# Mutating an antibody Fv against a BON domain protein

The surface covered by this antibody Fv was largely helical, with adjoining loops, and mixed aliphatic side chains with polar and charged ones. It belonged to a BON domain-containing protein from Pirellulaceae.

Target sequence: MNRNLQSIEFRVKSSLTRVGCVDLIVTDFGDGDVEIAGHVDSYNDRVLAITVTRALPGVRRITDSMRH

Starting design: VH: EVQLVESGPALVKPTQTLTLTCSFSGFSLSTDPVVISWIRQPPGKALEWLALIIVNKDSDYITYSSSLKTRLTISKDTSKSQVVLTMTNMDPVDTATYYCAREDDSSTDGPNAFDLWGRGTLVTVSS VL: QPVLTQPPSASGTPGQRVTISCSGSSSDVDDMDISWYQQVPGTAPKLLIYGNDERPSGVPDRFSGSKSATSASLAISGLQSEDEADYYCAARFYLDDLFTVFGGGTKLTVL

A model of the two together, with the target as the first chain:
């Protein structure tokens, strides 16, 4: 099992859950490309999700597919 | 047109509480999600990050420098387009220029860096 | 807590190329995007480079950024007297909470 691929998706999802951005779907496209999808609400703010994800090691580009 | 301006006292006595205001023009805290940080710089020394607030219409995310968190409080006043920093128990070593700075994280193409700074306000703490 | 280390000073003569390094204290820093700020004495910092190598509008292309696995670099080609300033690298981290770390700064002297 490739720990690097699972590690990025897992780290991003775990971090988003910790800041209250729950029910988001994280997809790792490799080489630091991630997509964040799903619905955001009052404490799952889109800006918070992007800012936290960009602050994680190895994340280089974010595709924002979140809906409110 | 977009500007940040810091305001507050130029002189503070030891043990007093410092209150600094960051005022915005050219955008609205109620409609434009932004990241606002406070950064200070003692004379002749390096920049030091103090706190941030991620401002949005539903709820804010706030965090502080771990070494100073017990002394810092950050808040917003959206009706005045302001962010306020409070720092308790001031000491002469807290003499510095205090800056507020913005990051526009409204898109994934944004810089994820402080692209707009106020001019700074010097706060002197004298015994 | 991560630390970003810069040389305290650098110098060059007009027309030369100068580089300023920024290195982290841990492997987590090696994967972070670095930003660079220019601070002319008596003024607020200005964003010079973001995302390791991107220039905001209005920054001359003689300023460039790069990043290797172990360090980031700011390069200034065609050095000019107005480039005499302090230069800071920075990165944003999320461990338990979001925070930003600045490097200690590099004073660039144009001889």
């Amino acid at each position: 099992m490739n720990r690097n691929l699972q590690s990025i998706e897992f780290r991003v999802k775990s971090s988003l859950t910790r800041v209250g951005c729950v029910d988001l779907i994280v997809t790792d496209f490799g080489d630091g490309d991630v997509e964040i999808a799903g619905h955001v609400d009052s404490y799952n703010d889109r800006v918070l999700a992007i800012t936290v994800t960009r602050a994680l090691p190895g994340v280089r580009r974010i595709t924002d597919s979140m809906r409110h | 047109e977009v500007q940040l301006v810091e305001s507050g006292p130029a002189l503070v006595k030891p043990t007093q509480t410092l209150t600094l205001t960051c005022s915005f023009s050219g955008f609205s805290l109620s409609t434009d999600p932004v990241v606002i940080s406070w950064i200070r710089q003692p004379p002749g020394k390096a920049l030091e990050w103090l706190a941030l607030i991620i401002v949005n219409k539903d709820s804010d995310y706030i965090t502080y420098s771990s070494s100073l968190k017990t002394r810092l409080t950050i808040s917003k006043d959206t009706s005045k387009s302001q962010v306020v920093l409070t720092m308790t128990n001031m000491d002469p070593v807290d003499t510095a220029t205090y800056y507020c700075a913005r990051e526009d994280d409204s898109s994934t193409d944004g810089p994820n860096a402080f692209d707009l700074w106020g001019r700074g306000t010097l706060v002197t703490v004298s015994s | 807590q991560p630390v970003l280390t810069q040389p305290p000073s650098a110098s060059g003569t007009p027309g030369q190329r100068v580089t300023i390094s920024c290195s982290g204290s841990s492997s987590d820093v090696d994967d972070m995007d670095i930003s660079w700020y220019q601070q002319v004495p008596g003024t607020a910092p200005k964003l010079l480079i973001y995302g390791n190598d991107e220039r905001p509008s209005g920054v001359p292309d003689r300023f460039s950024g790069s990043k290797s696995a172990t360090s980031a670099s700011l390069a200034i080609s065609g050095l000019q007297s107005e480039d005499e300033a302090d230069y800071y690298c920075a990165a944003r981290f999320y461990l338990d909470d979001l925070f930003t770390v600045f490097g200690g700064g590099t004073k660039l002297t144009v001889l």

All structures and binding effects were computed, not measured, with each design judged by its predicted interface. Residues were numbered sequentially along each chain, not by an antibody scheme. Binder residues carry VH or VL, and unprefixed residues belong to the target. Each trial was built on and compared with the reference, the best design so far.

## Trial 1: VL Y94F

VL Y94F was predicted to be advantageous. In CDR-L3, the tyrosine had rested against Ser15, Arg18, Val19, Val52, Ala55 and Leu56. Phenylalanine kept this packing except at Ala55, and VL Met32 gained contact with Leu56. This largely hydrophobic patch probably suited a ring without a polar hydroxyl. The mutation was carried forward.

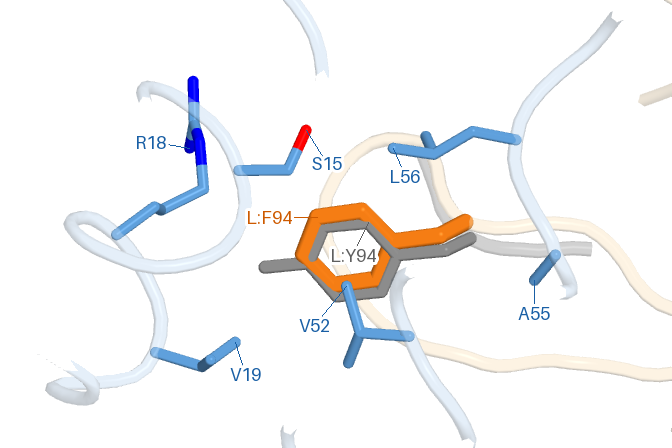
VL Y94F, with the old side chain gray, the new one orange, and target Ser15, Arg18, Val19, Val52, Ala55 and Leu56 blue. The close-ups each come from a single predicted structure, whose polar contacts are dashed; the text counts only contacts that most of the models share.

## Trial 2: VH S107W

With VH S107W, the modelled interface deteriorated. The CDR-H3 serine had only grazed Arg54, whereas tryptophan lay against Tyr43 and Val47. Elsewhere, however, VL Met32 lost Ala55 and Leu56, and VH Asp58 lost Ser42. Accommodating the bulky ring may have cost more than its packing returned, and serine stayed.

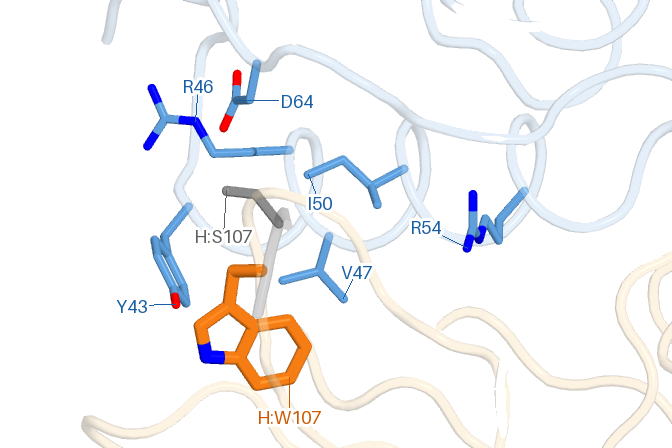
VH S107W with target Tyr43, Arg46, Val47, Ile50, Arg54 and Asp64.

## Trial 3: VH P111Y

The modelled interface improved with VH P111Y. Proline in CDR-H3 had scarcely reached Arg54, but tyrosine packed against it, plausibly because aromatic rings pair well with arginine. CDR-H2 also gained hydrogen bonds to Asn44 and Asp45, although some packing was lost, including that of VH Ile54 on Thr51. This design became the reference.

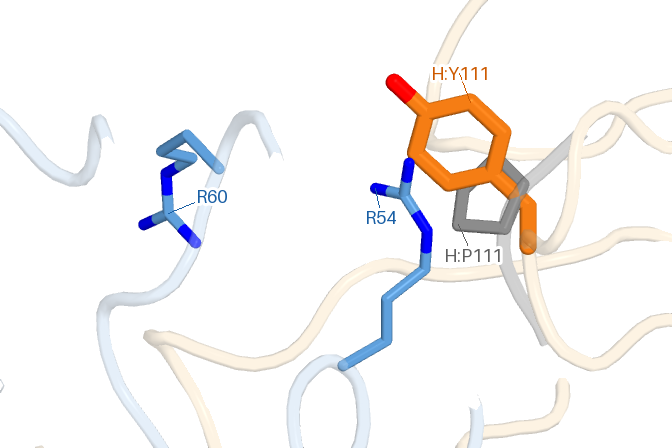
VH P111Y with target Arg54 and Arg60.

## Trial 4: VH S106V + VL R92T

The pair VH S106V + VL R92T was predicted to be advantageous. In CDR-H3, a serine with no persistent contact in the reference became a valine that brushed Tyr43. In CDR-L3, an arginine packed against Ala55 became a threonine that hardly reached it. VH Ile54 also regained Thr51. These modest changes did not clearly explain the gain, and neither mutation was tested alone. Both were kept.

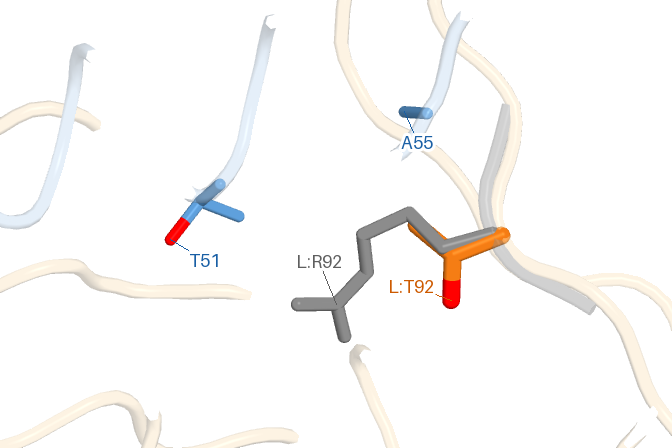
VL R92T with target Thr51 and Ala55.

## Trial 5: VH I54F

VH I54F was predicted to be strongly damaging. The CDR-H2 isoleucine had sat against Leu48 and Thr51, while phenylalanine met Val47 and Leu48. VH Asn112 also lost its packing on Thr51, and CDR-L1 contacts were rearranged. The larger ring may have altered how the Fv sat on the helix, and isoleucine was retained.

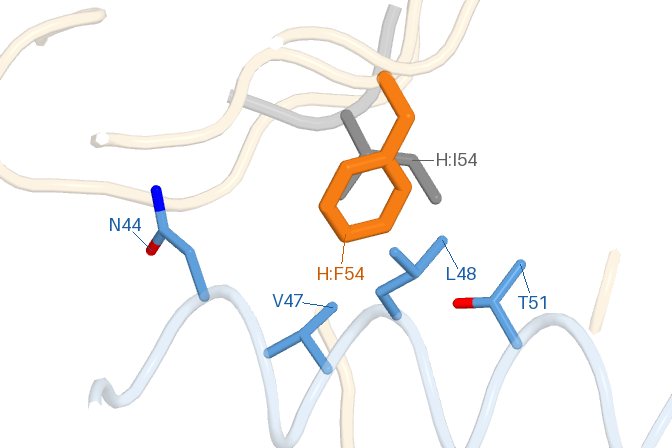
VH I54F with target Asn44, Val47, Leu48 and Thr51.

## Trial 6: VL F93M

After VL F93M, the modelled interface deteriorated sharply. Both side chains at this CDR-L3 position only skimmed Ala55, so direct contact did not explain the result. Despite gains elsewhere, packing was lost between VH Tyr111 and Arg54 and between VH Asn112 and Thr51. The phenylalanine, which stayed, may have supported the binding loops from within.

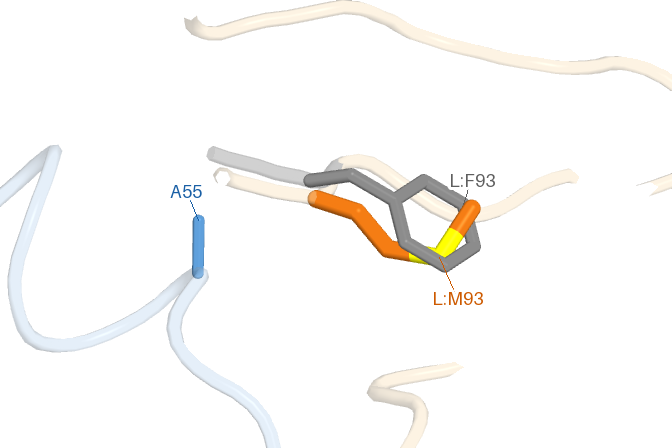
VL F93M with target Ala55.

## Trial 7: VH T31D

VH T31D was predicted to be tolerated, leaving the design about level with the reference. Neither residue at this CDR-H1 position made a lasting target contact, which probably explained the indifference. VH Tyr111 gained a hydrogen bond to the Arg60 backbone, while VH Asn56 lost its bond to Asp45. The mutation was not adopted.

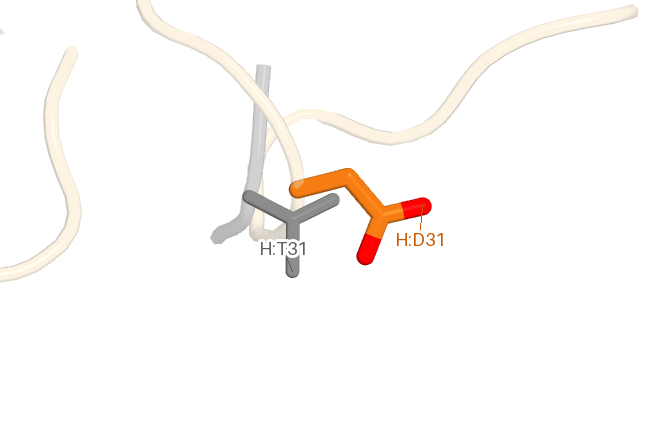
VH T31D, with no target residue near enough to be drawn.

## Trial 8: VH I54F + VL D31A

Combining VH I54F + VL D31A made the modelled interface deteriorate. Phenylalanine again exchanged Thr51 for Val47. In CDR-L1, alanine preserved the aspartate's packing on Pro57 and its backbone hydrogen bond with Gly58, but not the bond to Arg60. The salt bridge from VL Asp33 to Arg60 also disappeared. The setback was smaller than with VH I54F alone, so alanine may have softened it, but neither mutation was kept.

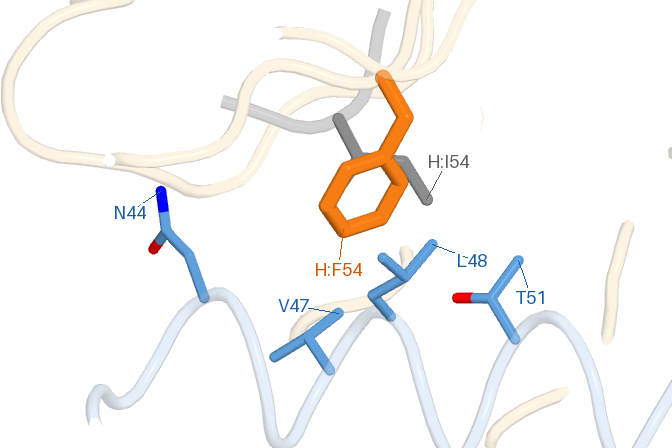
VH I54F with target Asn44, Val47, Leu48 and Thr51.

## Trial 9: VH N112L + VL F94Y

VH N112L + VL F94Y was predicted to be severely damaging. The CDR-H3 asparagine had hydrogen-bonded to the Thr51 backbone and packed against Thr51 and Arg54. Leucine, whose side chain cannot form that bond, retained only Arg54. The restored VL tyrosine gained packing on Ala55 but lost Arg18 and Leu56, and the Fv shifted on the target. Either mutation could have contributed, and both were discarded.

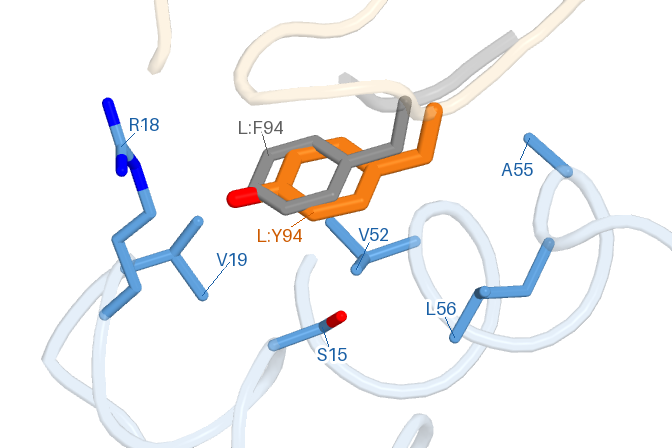
VL F94Y with target Ser15, Arg18, Val19, Val52, Ala55 and Leu56.

## Trial 10: VH V35N + VL M32Y

The modelled interface deteriorated under VH V35N + VL M32Y. The CDR-H1 valine had lightly touched Val47 and Thr51, and asparagine grazed only Val47. In CDR-L1, methionine had stretched across Ala55, Leu56 and Pro57, whereas tyrosine held only Pro57. A rigid ring may have followed this stretch less well than a flexible chain, though the mutations were not separated. The reference stood.

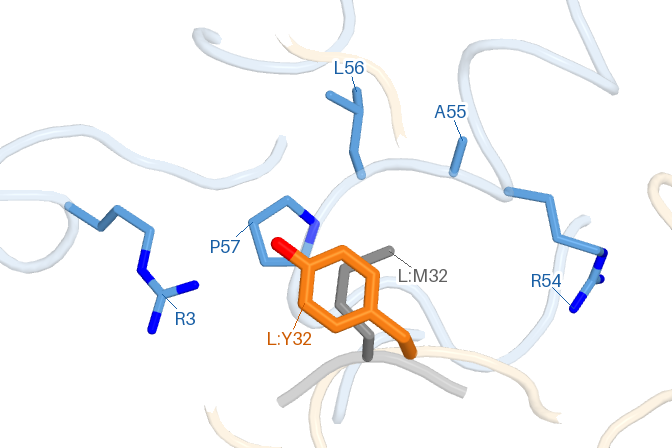
VL M32Y with target Arg3, Arg54, Ala55, Leu56 and Pro57.

## Trial 11: VL F94S

VL F94S was predicted to be highly damaging. Serine packed against only Val52 and Ala55, giving up the ring's contacts with Ser15, Arg18, Val19 and Leu56 and the backbone hydrogen bond with Ala55. A small polar side chain presumably left the hydrophobic patch poorly covered. Phenylalanine remained.

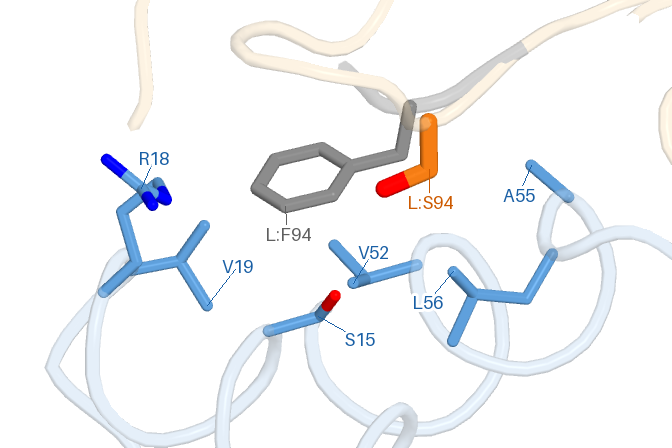
VL F94S with target Ser15, Arg18, Val19, Val52, Ala55 and Leu56.

## Trial 12: VL M32Y + VL F99I

Together, VL M32Y + VL F99I were predicted to be damaging. Tyrosine kept Ala55 and Pro57 this time but again missed Leu56. At VL position 99 in CDR-L3, neither residue engaged the target consistently. The repeated loss of Leu56 cast suspicion on the tyrosine, although an indirect effect of VL F99I remained possible. The pair was dropped.

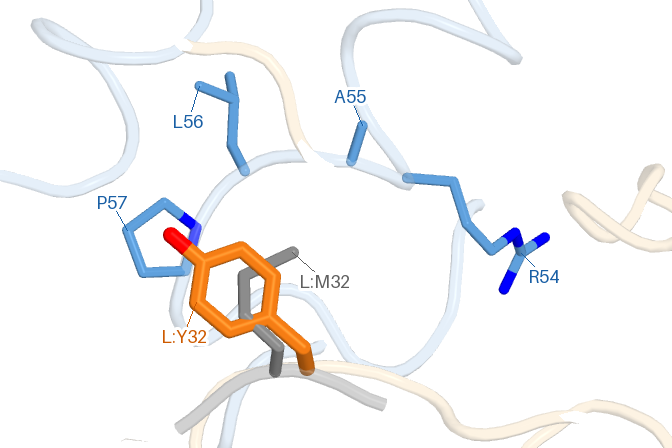
VL M32Y with target Arg54, Ala55, Leu56 and Pro57.

## Trial 13: VL D28E

With VL D28E, the modelled interface deteriorated. The CDR-L1 aspartate had rested on Pro57, which glutamate hardly touched. Since the charge was unchanged, the longer side chain probably fitted this spot less well. Aspartate was retained.

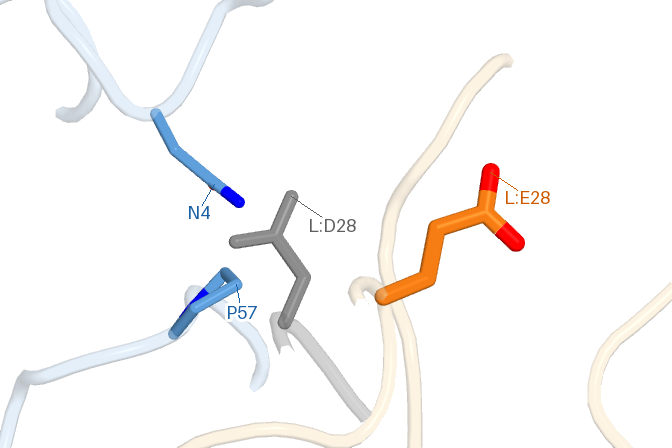
VL D28E with target Asn4 and Pro57.

## Trial 14: VH Y61R

VH Y61R was predicted to be damaging. Tyrosine and arginine at this CDR-H2 position both lay against Val19 and Leu48, so the contacts alone offered no explanation. A charged group may have suited these aliphatic partners less than an aromatic ring did. Tyrosine stayed.

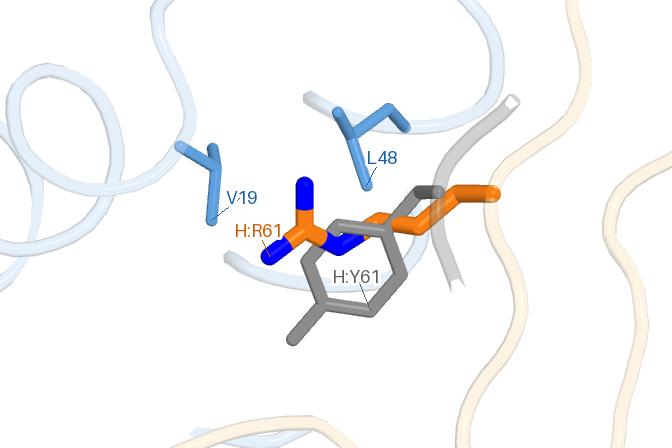
VH Y61R with target Val19 and Leu48.

## Trial 15: VL F94H

The modelled interface deteriorated greatly with VL F94H. Histidine hydrogen-bonded to Ser15 and packed against Ser15, Val52 and Ala55, but lost phenylalanine's contacts with Arg18, Val19 and Leu56. A smaller, more polar ring apparently could not replace that coverage, even with a new hydrogen bond. The mutation was set aside.

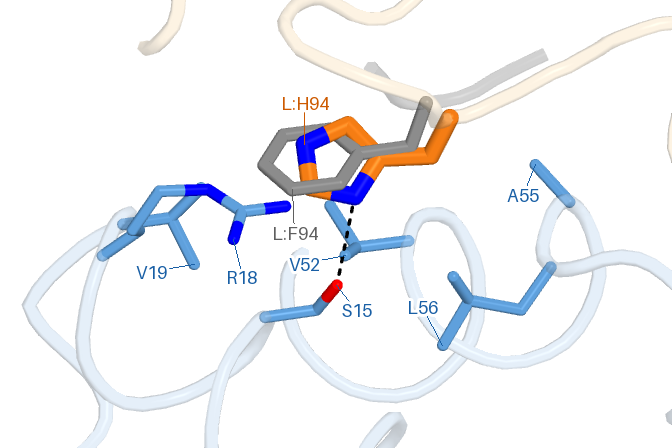
VL F94H with target Ser15, Arg18, Val19, Val52, Ala55 and Leu56.

## Trial 16: VL D96L

For VL D96L, the predicted effect was damaging. The CDR-L3 aspartate had formed a salt bridge with Arg18, whereas leucine made only glancing contact. Losing the charge pair was the likely cause, and aspartate was kept.

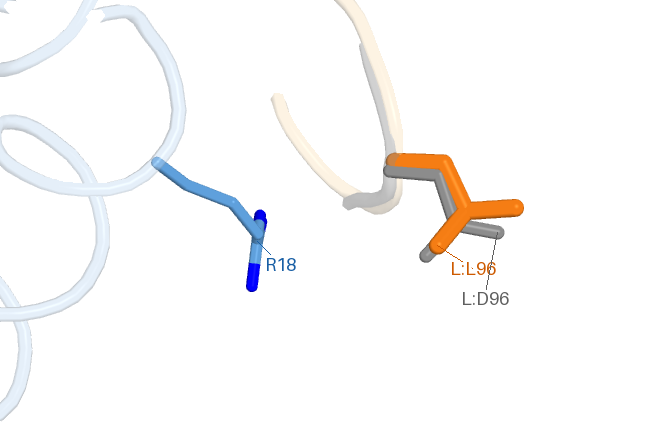
VL D96L with target Arg18.

## The final design: VH S106V + VH P111Y + VL R92T + VL Y94F

The best design overall was the reference established in trial 4. Its interface was predicted with confidence and was greatly improved over the starting model.

Final design: VH: EVQLVESGPALVKPTQTLTLTCSFSGFSLSTDPVVISWIRQPPGKALEWLALIIVNKDSDYITYSSSLKTRLTISKDTSKSQVVLTMTNMDPVDTATYYCAREDDVSTDGYNAFDLWGRGTLVTVSS VL: QPVLTQPPSASGTPGQRVTISCSGSSSDVDDMDISWYQQVPGTAPKLLIYGNDERPSGVPDRFSGSKSATSASLAISGLQSEDEADYYCAATFFLDDLFTVFGGGTKLTVL

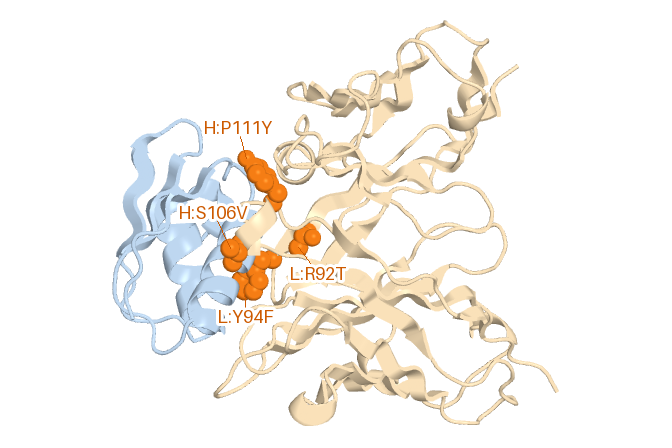
The whole final complex, with the target pale blue, the binder pale orange and side chains that differ from the start as orange spheres.

## What this target wanted from a binder

The predictions favored phenylalanine at VL 94, against the patch around Val19, Val52 and Leu56, over tyrosine, histidine or serine. Around Leu48, they favored a branched aliphatic residue at VH 54 and an uncharged aromatic one at VH 61. Flexible VL Met32 and short VL Asp28 suited the stretch around Pro57.

The target's arginines had distinct partners in the models: acidic VL Asp96 for Arg18, acidic VL Asp33 for Arg60, and aromatic VH Tyr111 for Arg54. Beside that tyrosine, polar VH Asn112 bonded to the Thr51 backbone, though it was never mutated alone. VH Val106 and VL Thr92 were favored as a pair.

The predictions argued against bulky rings at VH 54 and VH 107, and more tentatively at VL 32. They also disfavored added polarity at VL 94, leucine in place of the charge at VL 96, and methionine in place of VL Phe93, a residue that seemed to matter despite scarcely meeting the target.